Student: The site on Sle1_048, a Streptomyces protein, mixes oily and aromatic side chains with acidic ones. A binder has to cover the greasy surface without stranding those charges away from water.

The target sequence is: MAITTLAPADYSPAPIADPVTYKEAALLFMETGYPEFQSNLKTVVRKLTRWGTQDGLRTERRGGVDHVSFSDLLEAHARRHPSPGRP

The starting minibinder, 93 residues long, is: SSKENWEIVKKYFERLIEEDVEEAIYKAQLIFPNAPPVFAKMMLEYREILKSDKNLSKKEALKKVLESEKVREAFENLPEERQEIILKKIASQ

Predicted starting complex, target first:
Amino acid sequence: MAITTLAPADYSPAPIADPVTYKEAALLFMETGYPEFQSNLKTVVRKLTRWGTQDGLRTERRGGVDHVSFSDLLEAHARRHPSPGRP
Amino acid sequence: SSKENWEIVKKYFERLIEEDVEEAIYKAQLIFPNAPPVFAKMMLEYREILKSDKNLSKKEALKKVLESEKVREAFENLPEERQEIILKKIASQ
Repeated sequence: MAITTLAPADYSPAPIADPVTYKEAALLFMETGYPEFQSNLKTVVRKLTRWGTQDGLRTERRGGVDHVSFSDLLEAHARRHPSPGRP
Repeated sequence: SSKENWEIVKKYFERLIEEDVEEAIYKAQLIFPNAPPVFAKMMLEYREILKSDKNLSKKEALKKVLESEKVREAFENLPEERQEIILKKIASQ
């Protein structure tokens, strides 16, 4: 076991991993081939933003625009579609 | 080992990308729900590669994603259980 000690006095929140705007995330989801994202950009942005609000995802404001973790959005998607089977 | 596991995943997707890029993307969404950090790294790398070389085809860009150290490290840092689930899904293809 490589983990032996936790003695940090400073538990500052970690930076958001893989930060994206909701627009950037929407474009990425549209490229993944997931059927529910084969619509227009505005519709996908609204869907992802709603997930972020519903799931209370952390955001960081950069340059006046909120950024969210792309991996958090992927987990939010997985919670709603745990097994995207293919016929 | 994690390095051996990654090589299996990489070769599987290299083959799919050569045969049918759209099928490769589809199969990724079936396999990587167990590894969101890996999929995030793959898609972010894909975006950066296309930004840096606008002349690359989708196929060429996806092949470069599979060579990314960031993507490999994300996979190797997965719990072994998650790696095994991914390998089993690939084997069942």

How do they meet?

Tutor: Mostly through the binder's third helix. Its P36, F39, A40 and M43 cover a patch including target L28, F70 and L74, while its K41 and R47 form salt bridges with target D18 and E24. All structures and outcomes here come from computation, not experiment.

Student: Taking that design as the baseline, how does the R15K/E22D/N34G mutant fare?

Tutor: About equally, by prediction, so the baseline stays. These positions, in helix 1, helix 2 and a loop, make no lasting target contact before or after.

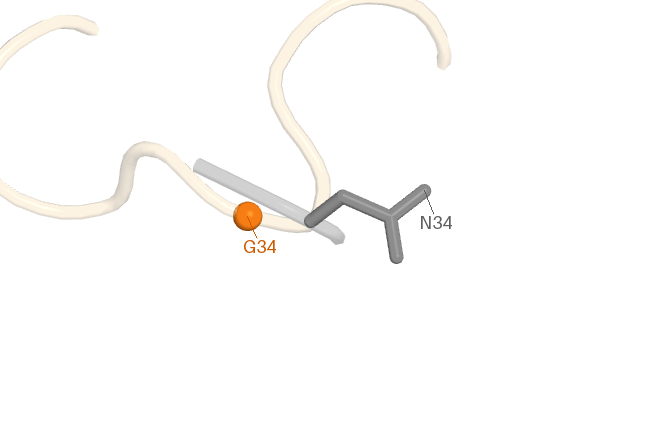
N34G, with no target residue near enough to draw; close-ups show old side chains in gray, new ones in orange and target residues in blue. Here and below, any dashes link polar atoms that lie close in one sampled model; the text follows the consensus of the predictions, so the two can differ.

Student: Would you expect L30F/L44H to help the binder engage?

Tutor: No, it should hinder engagement. Binder L30, in helix 2, grazes target R86, and binder L44, in helix 3, rests against target D18. The mutant cannot be placed reliably. Histidine may be a poor substitute for oily leucine, but either change could be responsible.

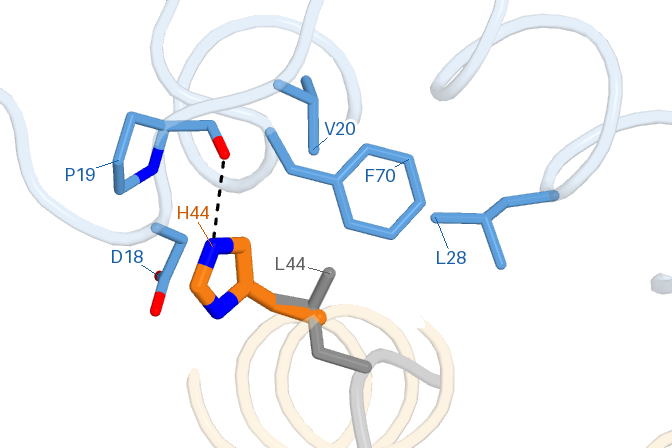
L44H beside target D18, V20 and F70.

Student: Is complex formation favoured or disfavoured by K41E/L44E?

Tutor: Disfavoured, in the model, with no dependable arrangement. Both original side chains touch target D18. Two glutamates there would replace a salt bridge with like charges, a plausible source of repulsion.

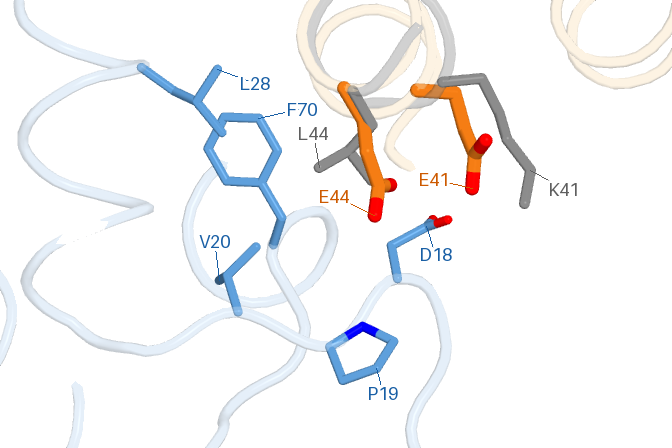
K41E/L44E overlaid on the earlier pose, near target D18, V20 and F70.

Student: Does Q29E/K41R favour binding or disfavour it?

Tutor: It is predicted to disfavour it. Binder Q29, in helix 2, lies against target Y34, and the mutant's contacts are uncertain. Arginine preserves the positive charge at 41, so I suspect the added acid facing an acidic site, though the changes are not separated.

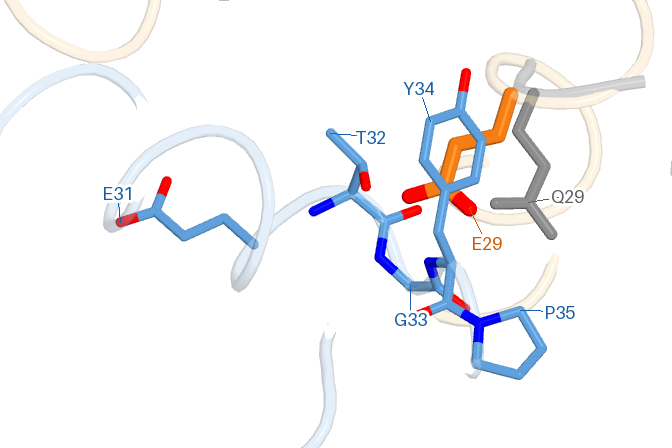
Q29E overlaid on the earlier pose, near target E31, T32 and Y34.

Student: Tell me whether I25V/P36D/K41F is favourable or unfavourable for binding.

Tutor: Unfavourable, as modelled, and no clear pose emerges. Binder I25, in helix 2, only brushes the target, but P36 sits against target L74 and E75. Aspartate would bring acid next to acid, while phenylalanine at 41 cannot pair with the charge of target D18. Either could matter.

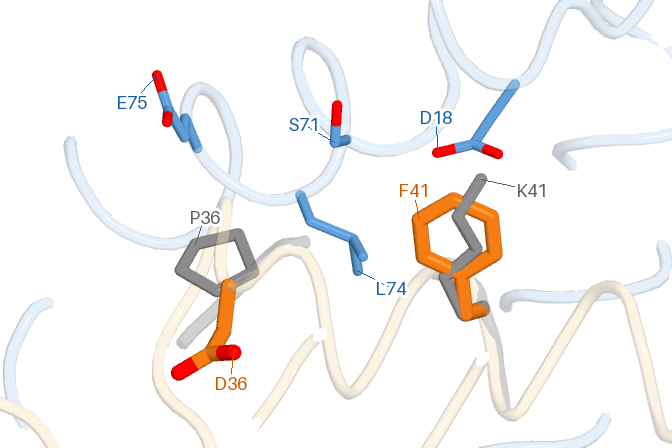
P36D/K41F overlaid on the earlier pose, with target D18, L74 and E75.

Student: Is K41N/M43V harmful or helpful to the complex?

Tutor: Harmful, by prediction, leaving the placement unresolved. Binder M43 reaches target L28 and F70, which a short, branched valine may fail to do. Asparagine also gives up the salt bridge to target D18, so the blame cannot be assigned.

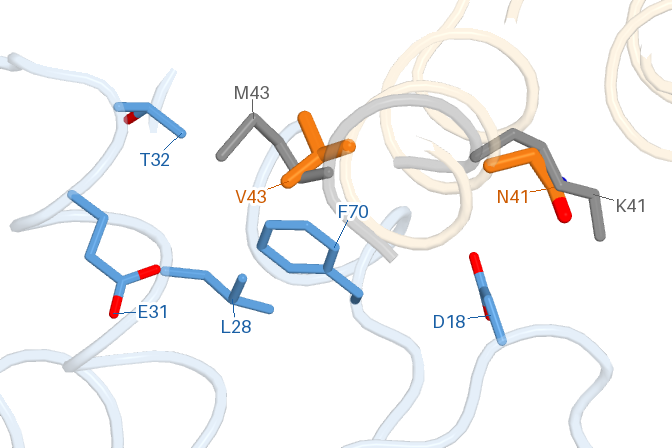
K41N/M43V with target D18, L28 and F70.

Student: How does L44F alone fare against the baseline?

Tutor: It is predicted to fare worse. Leucine's contact with target D18 gives way to an uncertain pose. Phenylalanine is also hydrophobic, which suggests that size or shape matters here.

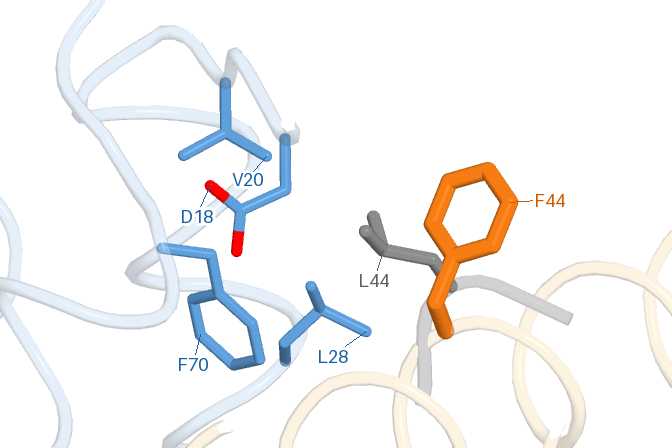
L44F among target D18, V20, L28 and F70.

Student: Would you expect L44W to help?

Tutor: No, it should hinder engagement. Again no trustworthy pose appears. Tryptophan's broad, rigid rings may fit poorly where leucine meets target D18. The starting design remains the baseline.

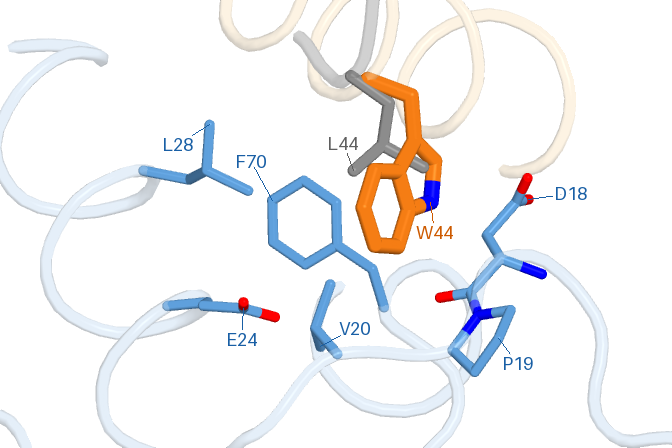
L44W overlaid on the earlier pose, near target D18, V20, E24 and F70.

Student: Is complex formation favoured or disfavoured by Q29R/P37K?

Tutor: Strongly favoured, in the prediction, and this becomes the baseline. Binder R29 keeps glutamine's contact with target Y34 and reaches target L74 and H77, hydrogen bonding to the L74 backbone and to H77. Arginine suits such a spot, with a long stem for packing and a tip rich in donors. Binder Y26 and L30 also gain backbone hydrogen bonds with target Y34. Position 37, in helix 3, only skims target S71 either way, so the contacts point to arginine, though this pair cannot prove it.

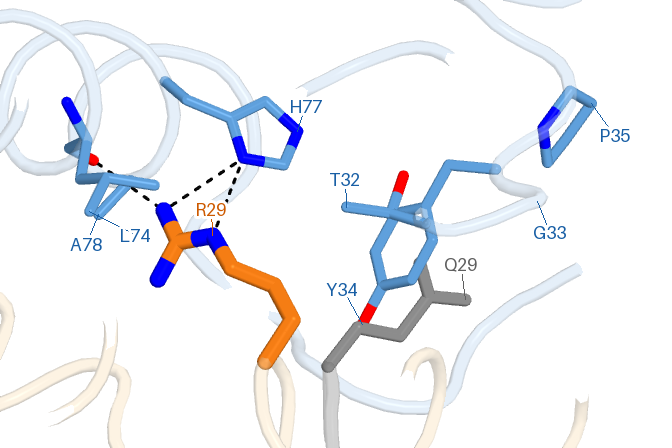
Q29R with target Y34, L74 and H77.

Student: Does E22P favour binding or disfavour it?

Tutor: It favours predicted binding and is carried forward. Binder E22, in helix 2, lies near the like charge of target E31, whereas proline makes no persistent contact. Relief of repulsion is a reasonable inference, and fits the neutral mutant containing E22D, which keeps the charge.

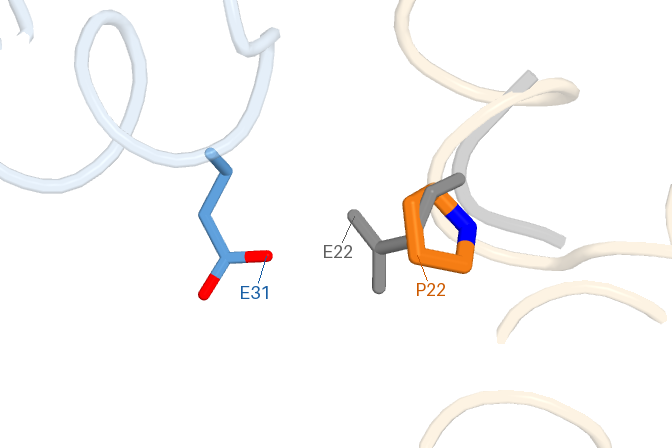
E22P with target E31.

Student: Is going back with R29Q favourable or unfavourable?

Tutor: Very unfavourable, as computed. Glutamine still touches target Y34 and bonds to H77, but loses both the packing and the backbone bond at target L74. Binder I25 gains contact with target E31, yet binder P36 loses target L74, and the backbone bonds with target Y34 disappear. Since binder K37 remains, this isolates the arginine's importance.

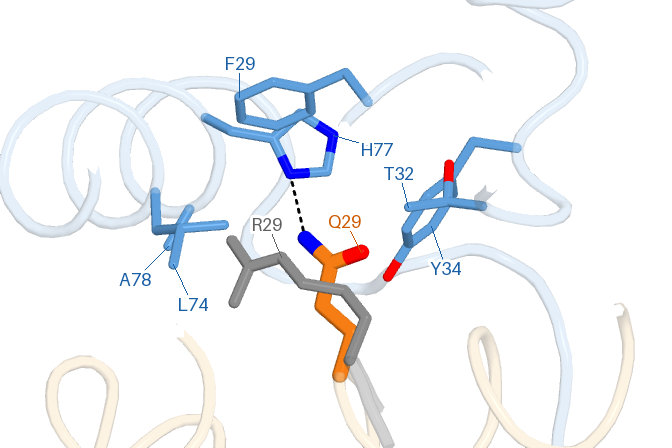
R29Q with target Y34, L74 and H77.

Student: Is R29I harmful or helpful to the complex?

Tutor: Very harmful, in the model, with no convincing placement. Isoleucine is shorter and its side chain cannot hydrogen bond to target L74 or H77, so hydrophobic bulk alone seems insufficient.

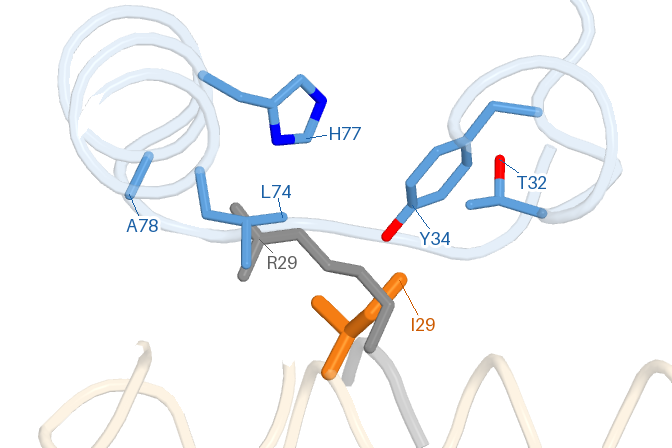
R29I near target Y34, L74 and H77.

Student: How does A91E fare against the baseline?

Tutor: About equally in the prediction, and it is not kept. Neither side chain at this helix 6 position holds any contact with the target.

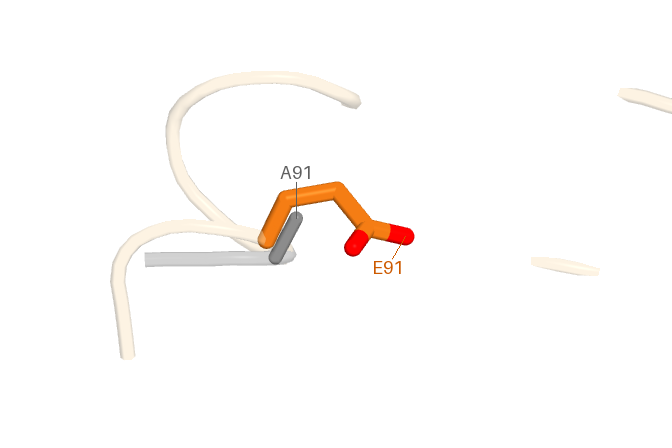
A91E, with no target residue close enough to show.

Student: Would you expect R47V to help engagement?

Tutor: No, it should hinder it greatly. Helix 3 loses its salt bridge to target E24, and the binder shifts so that valine lies against target L74 and A78. That charge pair probably helps position the helix, and a new oily contact does not make up for it.

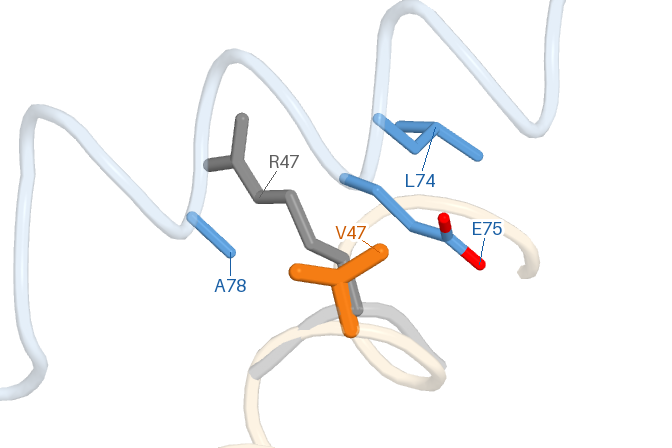
R47V with target L74, E75 and A78, the old binder overlaid on the new pose.

Student: Is complex formation favoured or disfavoured by L30E/P33I/E45L?

Tutor: Strongly favoured, by prediction, and all three join the baseline. In a binder loop, P33 has no stable contact, whereas I33 nestles against target A78 and P84. Binder E30 only grazes target Y34, G85 and R86, and the backbone bonds from binder positions 26 and 30 to Y34 are lost. Position 45, in helix 3, stays out of contact. Binder L44 and R47 gain packing against target V20 and E24, respectively. The added nonpolar contact of isoleucine is an attractive explanation, but no mutant isolates it.

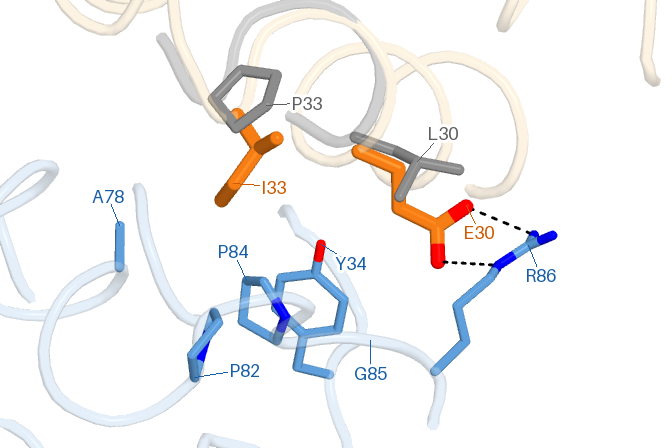
L30E/P33I with target Y34, A78, P84 and R86.

Student: Does R29E favour binding or disfavour it?

Tutor: It strongly disfavours modelled binding. Glutamate keeps contact with target Y34 and L74 and a bond to H77, but cannot donate a hydrogen bond to the L74 backbone. Binder Y26 gains a bond to the target P84 backbone, while binder F39 and L44 lose target T32 and V20. Glutamine lacks the L74 bond too, suggesting that it sets arginine apart, though the reversed charge may also cost something.

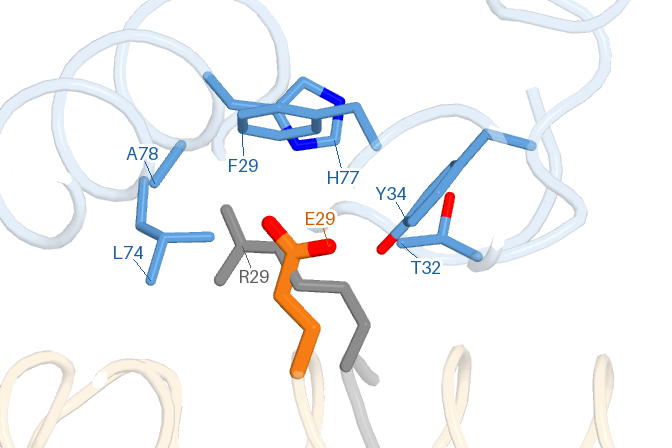
R29E with target Y34, L74 and H77.

Student: Tell me whether K37E/A40L is favourable or unfavourable.

Tutor: Very unfavourable, by prediction, and the mutant has no reliable pose. Binder A40 tucks against target D18, F70 and S71, where leucine may be too large. Binder K37 hardly reaches target S71, but turning it acidic near an acidic surface could contribute.

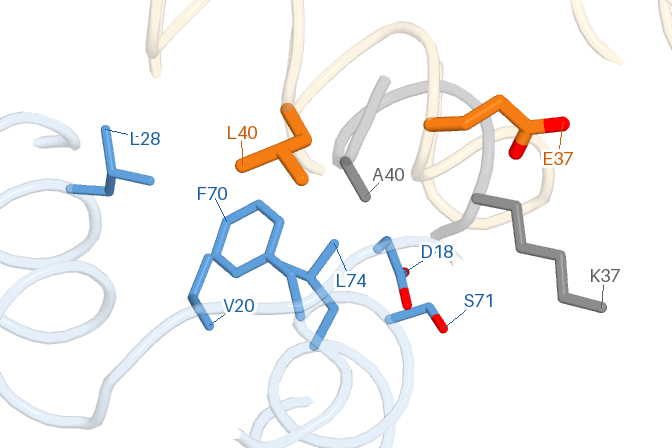
K37E/A40L near target D18, F70 and S71.

Student: Which design comes out best overall?

Tutor: The one carrying E22P/Q29R/L30E/P33I/P37K/E45L, predicted to be far better than the start, with a confidently modelled interface.

Its sequence is: SSKENWEIVKKYFERLIEEDVPEAIYKAREIFINAPKVFAKMMLLYREILKSDKNLSKKEALKKVLESEKVREAFENLPEERQEIILKKIASQ

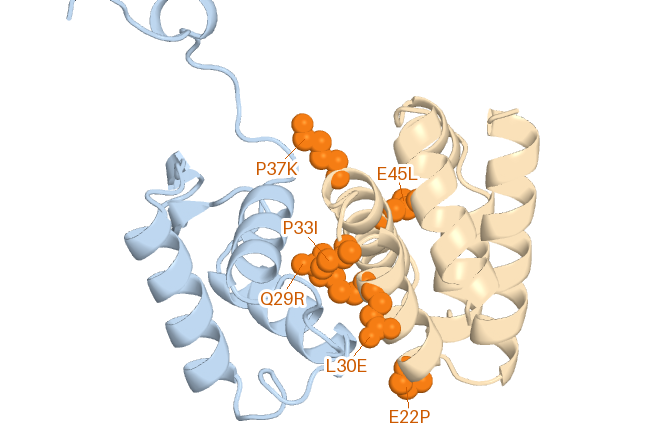
The whole final complex, with the target pale blue, the binder pale orange and side chains that differ from the start as orange spheres.

Student: What does this target want from a binder?

Tutor: The predictions most clearly favour two binder arginines: R29, bonding to the target's L74 backbone and H77, and R47, pairing with target E24. Between them, they favour close nonpolar packing from binder P36, F39, a small A40, a long M43 and leucine at 44, extended by I33 against target A78 and P84. Of those packing positions, only 44 is tested alone. Binder Y26 also lies against target Y34, and binder Y46 and K58 offer polar partners to target E31, though none of the three is varied.

The predictions argue against rings at binder position 44 and against replacing either arginine. More tentatively, they discourage bulk at 40 and acids facing target D18, E31 or E75.